# Shaping a two-helix minibinder against a TetR family regulator

The starting design is an 84-residue minibinder built around two helices, and it has no reliably predicted way of sitting on its target. That target is a TetR family transcriptional regulator from Dyadobacter, or possibly one domain of it.

Target sequence: MSMLRNATRSKILKTALEIVKNDGWPGLSMRRIAEKINYTPPVIYDHFEGKDAIITELTANGFRKLYAAIKKARALSLPAHQRLEAMWKAYWNFAVSNQELYRSMYGVEVSCSAMKEGFHKATEIPGLFGEVIREILPGETASDELVGAKYYMFWSTVHGLIAINLVHKGMSDQINQIVLHEALRAQLAMVNA

Starting binder: GRRDDDDDLEEKRERLEYYEKKLEKSKELYEEFAEEAERERKDSGGSSITRFAQRMFLAMAARNIDHVKLVIAELEAEIEEEER

Structure prediction before any mutation:
Amino acid sequence: MSMLRNATRSKILKTALEIVKNDGWPGLSMRRIAEKINYTPPVIYDHFEGKDAIITELTANGFRKLYAAIKKARALSLPAHQRLEAMWKAYWNFAVSNQELYRSMYGVEVSCSAMKEGFHKATEIPGLFGEVIREILPGETASDELVGAKYYMFWSTVHGLIAINLVHKGMSDQINQIVLHEALRAQLAMVNA
Amino acid sequence: GRRDDDDDLEEKRERLEYYEKKLEKSKELYEEFAEEAERERKDSGGSSITRFAQRMFLAMAARNIDHVKLVIAELEAEIEEEER
């Protein structure tokens, strides 16, 4: 019984994410989910009180996936500068591969549910970056404020590039990779400056 | 026509109600998060990147609230103009 209920719940979430990836958040509805998996809307409501509950769980899963991707890049057997670059590239790759989900996690019109989840998870992700930034900076000069400022320098650049792509449909994938690479390289060269 | 104007006005009133509810929820969550961030600051004693990240998130949340206030003000002005 509980394994069948969990399988149905997972199927609902997977289907909702597919709808969002293809049609955006406006395309998501309880009816469309039910139709896509050959259920009726009451079955969907047995698992989720409404669309907001689904959005909240998808957004939370988005933060978990992003955290895991960055943590994996942090664990690479590479010098700290190269690990930091890999971590920001993992951030970028998540965002461009999950644009509607990224919009719910960090967008301008963040839902109240996403605000709650984002507050808790968003503080964990900067910590992963801060640990590596602290490895690069000299010990006595690595105050929390300096580490935070360096994190914000990188985040502003990477998030800004993502946001441009969300608003303007962006440049080609090839051009975006060149811009990201050059921006990260310049900032990595300046971390100790 | 006048009938199209009445439909547009009703749509604007529905949007106004939606954003008013969103504003109230957003303010409640902001206050909750601000209290949590203050407790974390006191408990941590020395601060960390966590405090910086919390400040950054709260600033973003505050701007979302300001945006919602602007939408409400614009809708209120549009509704008032249509009602003469």
């Amino acid at each position: 019984m509980s394994m069948l209920r969990n399988a149905t719940r997972s199927k609902i979430l997977k289907t909702a994410l597919e709808i969002v990836k293809n049609d955006g958040w406006p395309g998501l509805s309880m009816r469309r989910i039910a139709e896509k998996i050959n259920y009726t809307p009451p079955v969907i409501y047995d698992h989720f009180e409404g669309k907001d509950a689904i959005i909240t769980e998808l957004t939370a899963n988005g933060f978990r996936k992003l955290y895991a991707a960055i943590k994996k890049a942090r664990a690479l057997s590479l010098p700290a500068h190269q690990r930091l670059e890999a971590m920001w590239k993992a951030y970028w790759n998540f965002a461009v591969s999950n644009q509607e989900l990224y919009r719910s996690m960090y967008g301008v019109e963040v839902s109240c549910s996403a605000m709650k989840e984002g507050f808790h998870k968003a503080t964990e992700i900067p910590g992963l970056f801060g640990e590596v930034i602290r490895e690069i900076l000299p010990g006595e000069t690595a105050s929390d404020e300096l580490v935070g400022a360096k994190y914000y320098m990188f985040w502003s650049t990477v998030h800004g590039l993502i946001a441009i792509n969300l608003v303007h449909k962006g440049m080609s994938d090839q051009i975006n990779q060149i811009v990201l690479h050059e921006a990260l390289r310049a900032q990595l060269a300046m971390v100790n400056a | 026509g006048r009938r199209d104007d009445d439909d547009d006005l009703e749509e604007k009133r529905e949007r106004l109600e939606y954003y008013e509810k969103k504003l109230e929820k957003s303010k409640e969550l902001y206050e909750e998060f601000a209290e949590e961030a203050e407790r974390e600051r006191k408990d941590s004693g020395g601060s960390s990147i966590t405090r910086f990240a919390q400040r950054m998130f709260l600033a973003m949340a505050a701007r979302n609230i300001d945006h919602v206030k602007l939408v409400i003000a614009e809708l209120e002005a549009e509704i008032e103009e249509e009602e003469r």

Every structure and binding verdict here comes from computation, with nothing measured in the lab. Each step edits the binder and compares the result with the running best.

## Step 1: S48A and L58I

Problem: What do S48A and L58I, both in helix 2, do for the starting design?

Solution: They bring a predicted gain and become the running best. The binder now has a credible pose, with A48 against target D144 and I58 grazing target F119. Alanine favors a helix more than serine does, which may help, but the edits' effects cannot be separated.

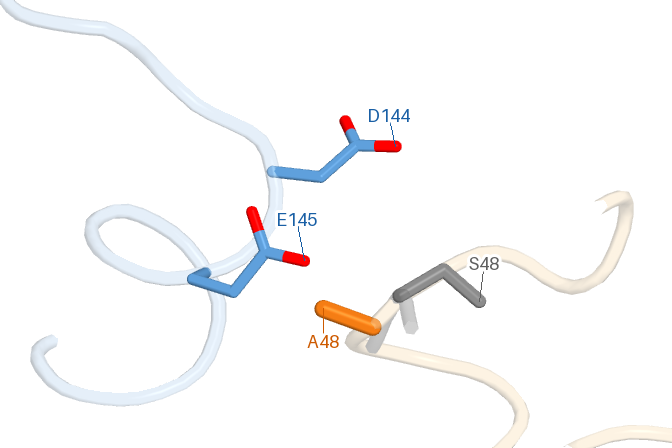
S48A near target D144 and E145, with the old binder overlaid on the new pose, the old side chain gray, the new one orange and target residues blue. Only one of the repeated predictions is pictured each time, with dashes for its possible hydrogen bonds; the text goes by what most predictions agree on, which may be fewer bonds.

## Step 2: K22N and Q54N

Problem: How does the binder respond to asparagine in each helix, through K22N and Q54N?

Solution: Predicted affinity falls sharply, and the pair is dropped. Binder K22 had formed a salt bridge with target E109, while Q54 lay against target F119. The variant cannot be placed reliably, perhaps because asparagine is shorter, uncharged and less suited to helices.

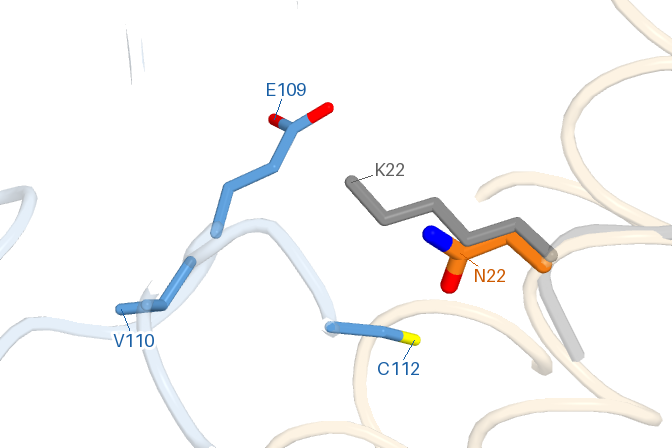
K22N overlaid on the earlier pose, near target E109, V110 and C112.

## Step 3: F33A and E36L

Problem: What happens when helix 1 takes F33A and E36L?

Solution: The result is a large predicted loss, so neither edit stays. Binder F33 had covered target M115, K116 and F119, with E36 also resting on F119. Now no dependable pose emerges. Removing a broad aromatic ring is a plausible cause, though E36L may contribute.

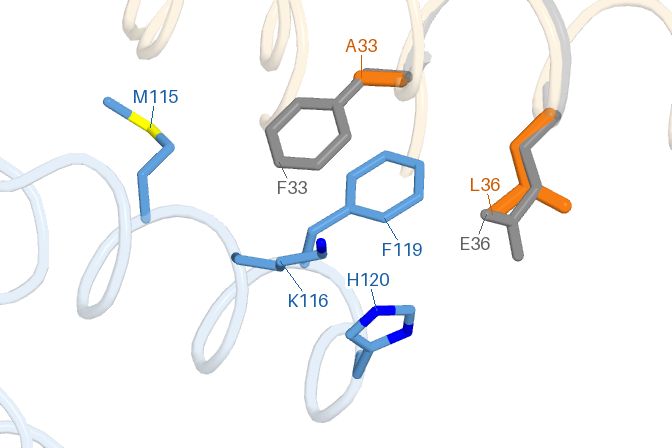
F33A and E36L overlaid on the earlier pose, near target M115, K116, F119 and H120.

## Step 4: R15E and R55Q

Problem: Does replacing two arginines, with R15E in helix 1 and R55Q in helix 2, matter?

Solution: The variant is superior by the score and becomes the running best. Neither position holds a steady target contact before or after. Elsewhere, binder M60 gains packing on target M115, and binder K22 loses its salt bridge to E109. Lower positive charge might help indirectly, but the contacts offer no clear explanation.

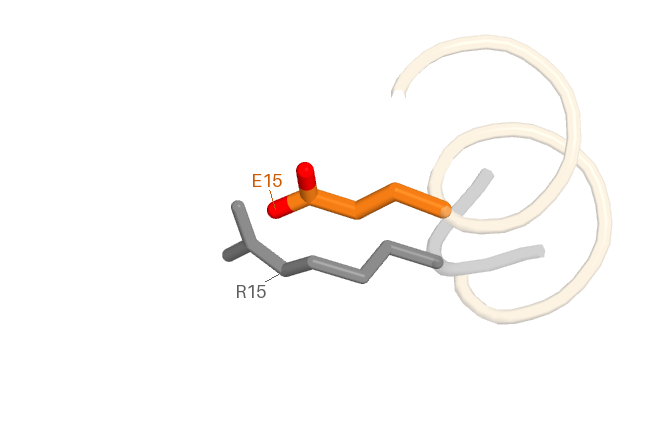
R15E, with no target residue near enough to draw.

## Step 5: K25R and F52I

Problem: What comes of K25R in helix 1 together with F52I in helix 2?

Solution: Predicted binding is essentially unchanged, and the running best stands. Binder R25 brushes target C112, just as lysine did. F52 had lain on target G148 and A149, whereas I52 meets G148 and Y152. Either hydrophobic side chain may be able to cover the small glycine.

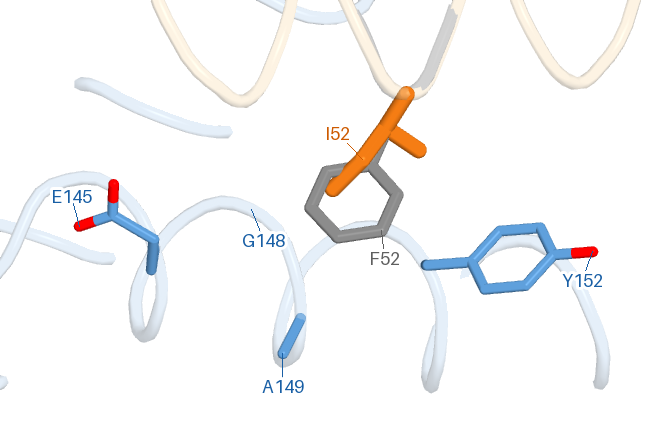
F52I beside target G148, A149 and Y152.

## Step 6: I49N

Problem: How does the polar substitution I49N fare in helix 2?

Solution: It is predicted to bind more weakly and is set aside. Binder N49 keeps isoleucine's contact with target P126 and adds a hydrogen bond to its backbone. However, binder A53 shifts from target A122 to T123, M60 leaves target M115, and H67 leaves target V108. The new bond apparently does not repay the lost packing.

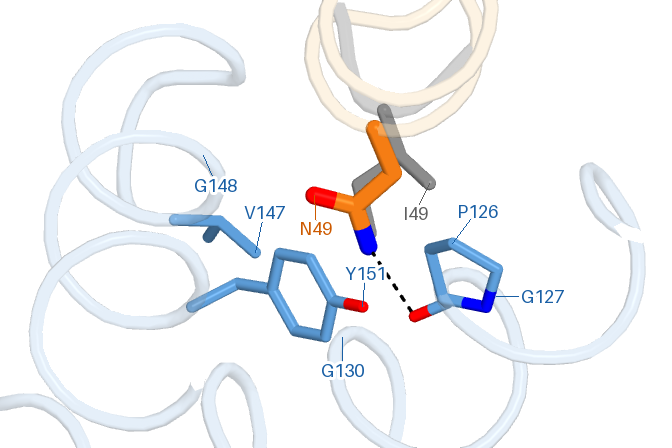
I49N among target P126, G127, V147 and Y151.

## Step 7: E32K and I49D

Problem: What follows from two charge changes, E32K in helix 1 and I49D in helix 2?

Solution: The design is far inferior by the score and is discarded. Binder E32 had formed a salt bridge with target K116, and I49 had rested on target P126. The pose is now uncertain. Lysine could repel K116, and aspartate puts a charge against a nonpolar ring, so either edit could be responsible.

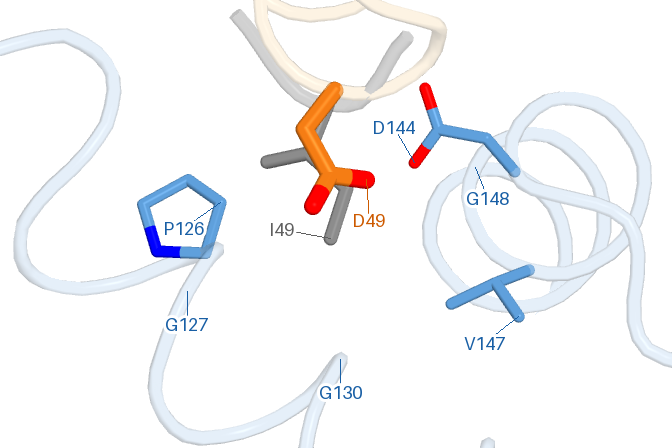
I49D overlaid on the earlier pose, near target P126, G127 and D144.

## Step 8: I49Y and A61Y

Problem: How does helix 2 respond to the tyrosines of I49Y and A61Y?

Solution: Predicted affinity drops steeply, leaving the running best in place. Binder I49 had touched target P126, and A61 had only just reached target M115. With both enlarged, no trustworthy pose remains, possibly because the rings crowd the interface.

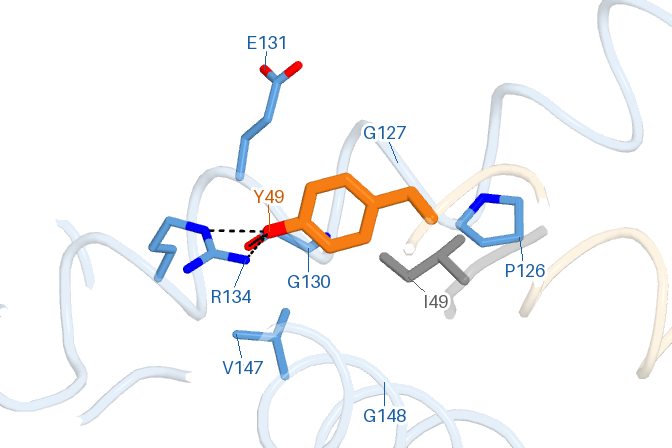
I49Y near target P126, G127, G130 and V147.

## Step 9: K25R and N64V

Problem: What does K25R in helix 1 do when paired with N64V in helix 2?

Solution: The pair delivers a large predicted gain and is carried forward. Binder position 64 moves from target M115 to V108, pairing valine with valine. R25 now packs against target C112, despite lying near the like-charged K116.

Binder K22 gains a hydrogen bond to the target V110 backbone, M60 reaches V110, and A61 settles on M115. Binder L29, F57 and H67 lose contact with target M115, F63 and E109, respectively. A closer fit to the target's V108–V110 loop may explain the gain, but neither edit is tested alone.

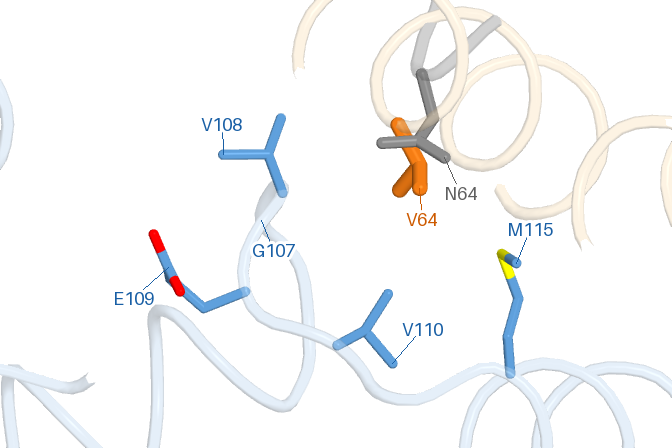
N64V beside target V108, E109, V110 and M115.

## Step 10: E31A and K42R

Problem: Do E31A and K42R, both in helix 1, make a difference?

Solution: They produce a predicted loss and are not kept. Neither position touches the target steadily in either design, so the contacts leave this result unexplained.

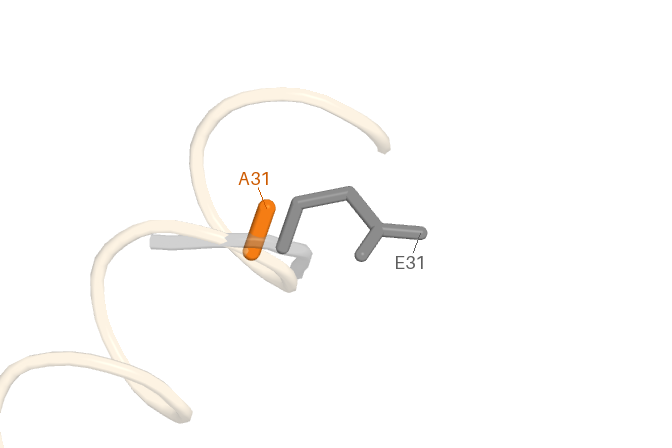
E31A, with no target residue within drawing range.

## Step 11: R51Y and F57M

Problem: What is the effect of R51Y and F57M in helix 2?

Solution: This variant is inferior by the score, so both edits are dropped. Binder R51 had formed a salt bridge with target E145, while Y51 finds no steady partner. M57 keeps phenylalanine's contacts with target G118, F119 and A122 and adds Y106. Binder A53 slides from target A122 to T123, and V64 replaces A61 against target M115. The missing charge pair or the missing ring could account for the decline.

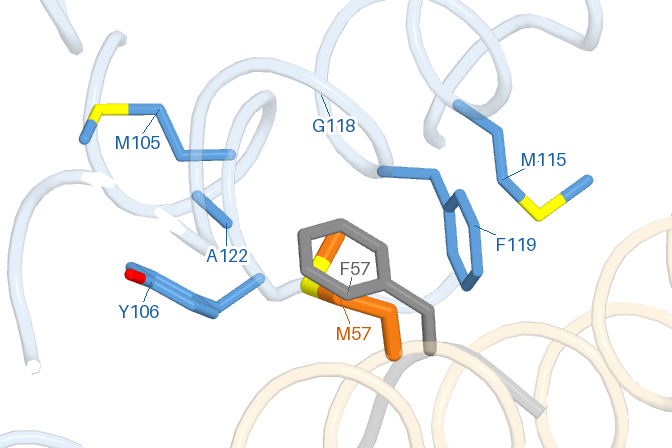
F57M among target Y106, G118, F119 and A122.

## Step 12: K22R and A61V

Problem: How do two modest enlargements, K22R in helix 1 and A61V in helix 2, turn out?

Solution: The design is predicted to bind much more weakly and is rejected. Binder R22 retains the hydrogen bond to the target V110 backbone, and V61 still touches target M115. Binder L29 and V64 gain contact with M115, while M60 loses it and H67 leaves target V108. Valine's extra bulk may disturb its neighbors, though these shifts hardly explain so large a loss.

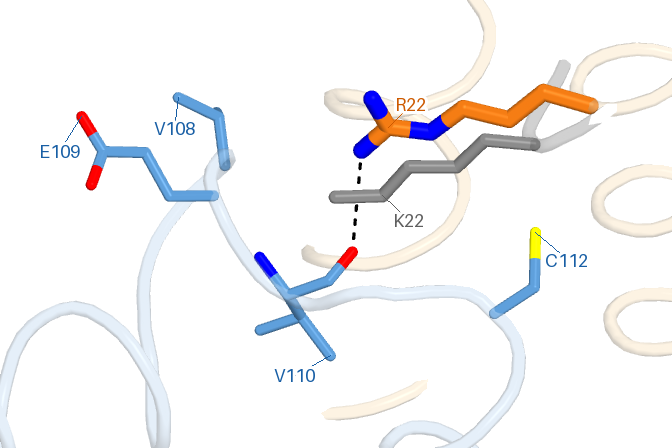
K22R near target V108, E109, V110 and C112.

## Step 13: M60L

Problem: What does exchanging methionine for leucine, M60L, do in helix 2?

Solution: Predicted affinity rises, and this becomes the running best. Binder L60 keeps methionine's contacts with target Y106, V110 and M115 and adds G107. As the only edit, it earns the credit. Branched, less flexible leucine probably fits this hydrophobic patch more snugly.

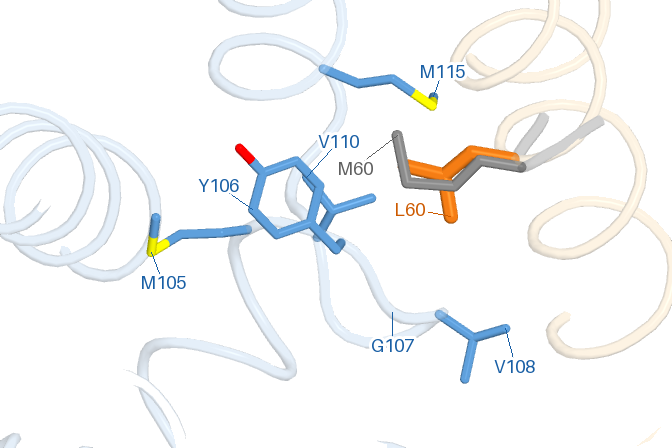
M60L among target Y106, G107, V110 and M115.

## Step 14: K22I and L60T

Problem: What happens with K22I in helix 1 and L60T in helix 2?

Solution: A large predicted loss follows, and both are discarded. Binder I22 cannot make lysine's side-chain hydrogen bond to the target V110 backbone. Smaller, more polar T60 keeps only target G107, giving up Y106, V110 and M115. Binder Y18 also leaves target D52, and H67 leaves V108. Both edits seem to loosen the hold on the same loop.

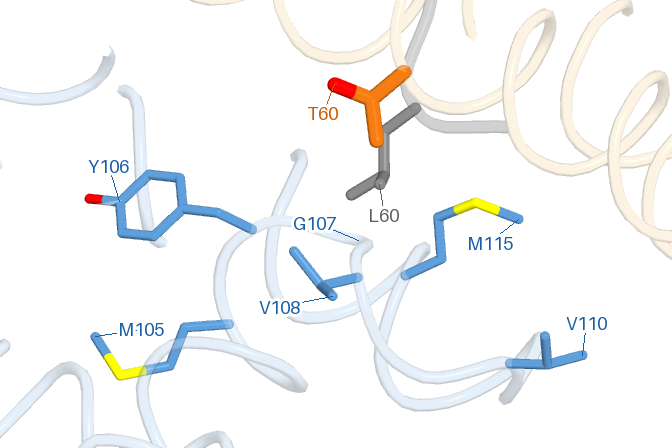
L60T near target Y106, G107, V110 and M115.

## Step 15: E36Q

Problem: Does neutralizing a helix 1 charge with E36Q change anything?

Solution: The score holds about level, so the running best keeps E36. Binder Q36 still rests on target F119 but lacks glutamate's hydrogen bond to target H120, suggesting that this bond contributes little.

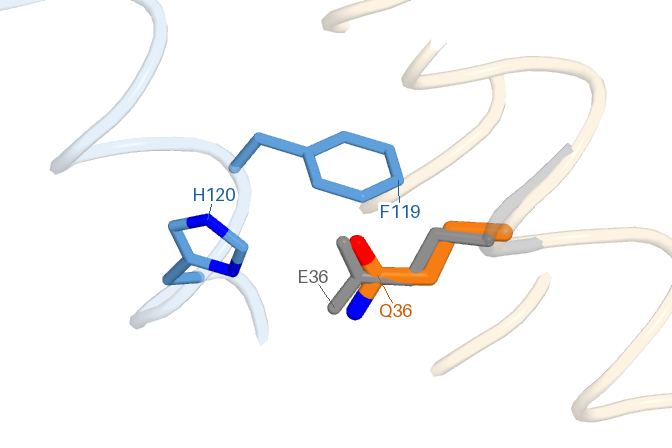
E36Q beside target F119 and H120.

## The resulting design

The overall best is the design from step 13, carrying R15E, K25R, S48A, R55Q, L58I, M60L and N64V. It is far superior to the start by the score, and its interface is predicted with confidence.

Final binder: GRRDDDDDLEEKREELEYYEKKLERSKELYEEFAEEAERERKDSGGSAITRFAQQMFIALAARVIDHVKLVIAELEAEIEEEER

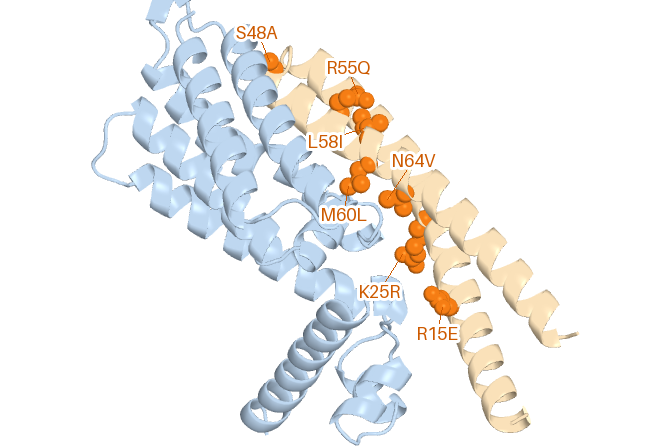
The whole final complex, with the target pale blue, the binder pale orange and side chains that differ from the start as orange spheres.

## What this target wants

The predictions favor a largely hydrophobic face on helix 2. Binder I49 rests on target P126 and Y151, F52 on G148 and Y152, M56 on Y106 and W155, and F57 on G118, F119 and A122. Leucine is preferred at binder position 60, spanning target Y106, G107, V110 and M115, with a nonpolar V64 against V108. From helix 1, aromatic F33 covers target M115, K116 and F119.

The favored designs also keep binder K22, which bonds to the target V110 backbone, and positively charged R51, which pairs with target E145. Binder position 36 accepts glutamine, and 52 appears to tolerate isoleucine.

The predictions argue against asparagine at binder position 49. From paired edits, and so less firmly, they also discourage charge or aromatic bulk there, enlarging A61, shrinking F33, Q54 or L60, reversing the charge of E32, and replacing K22 or R51.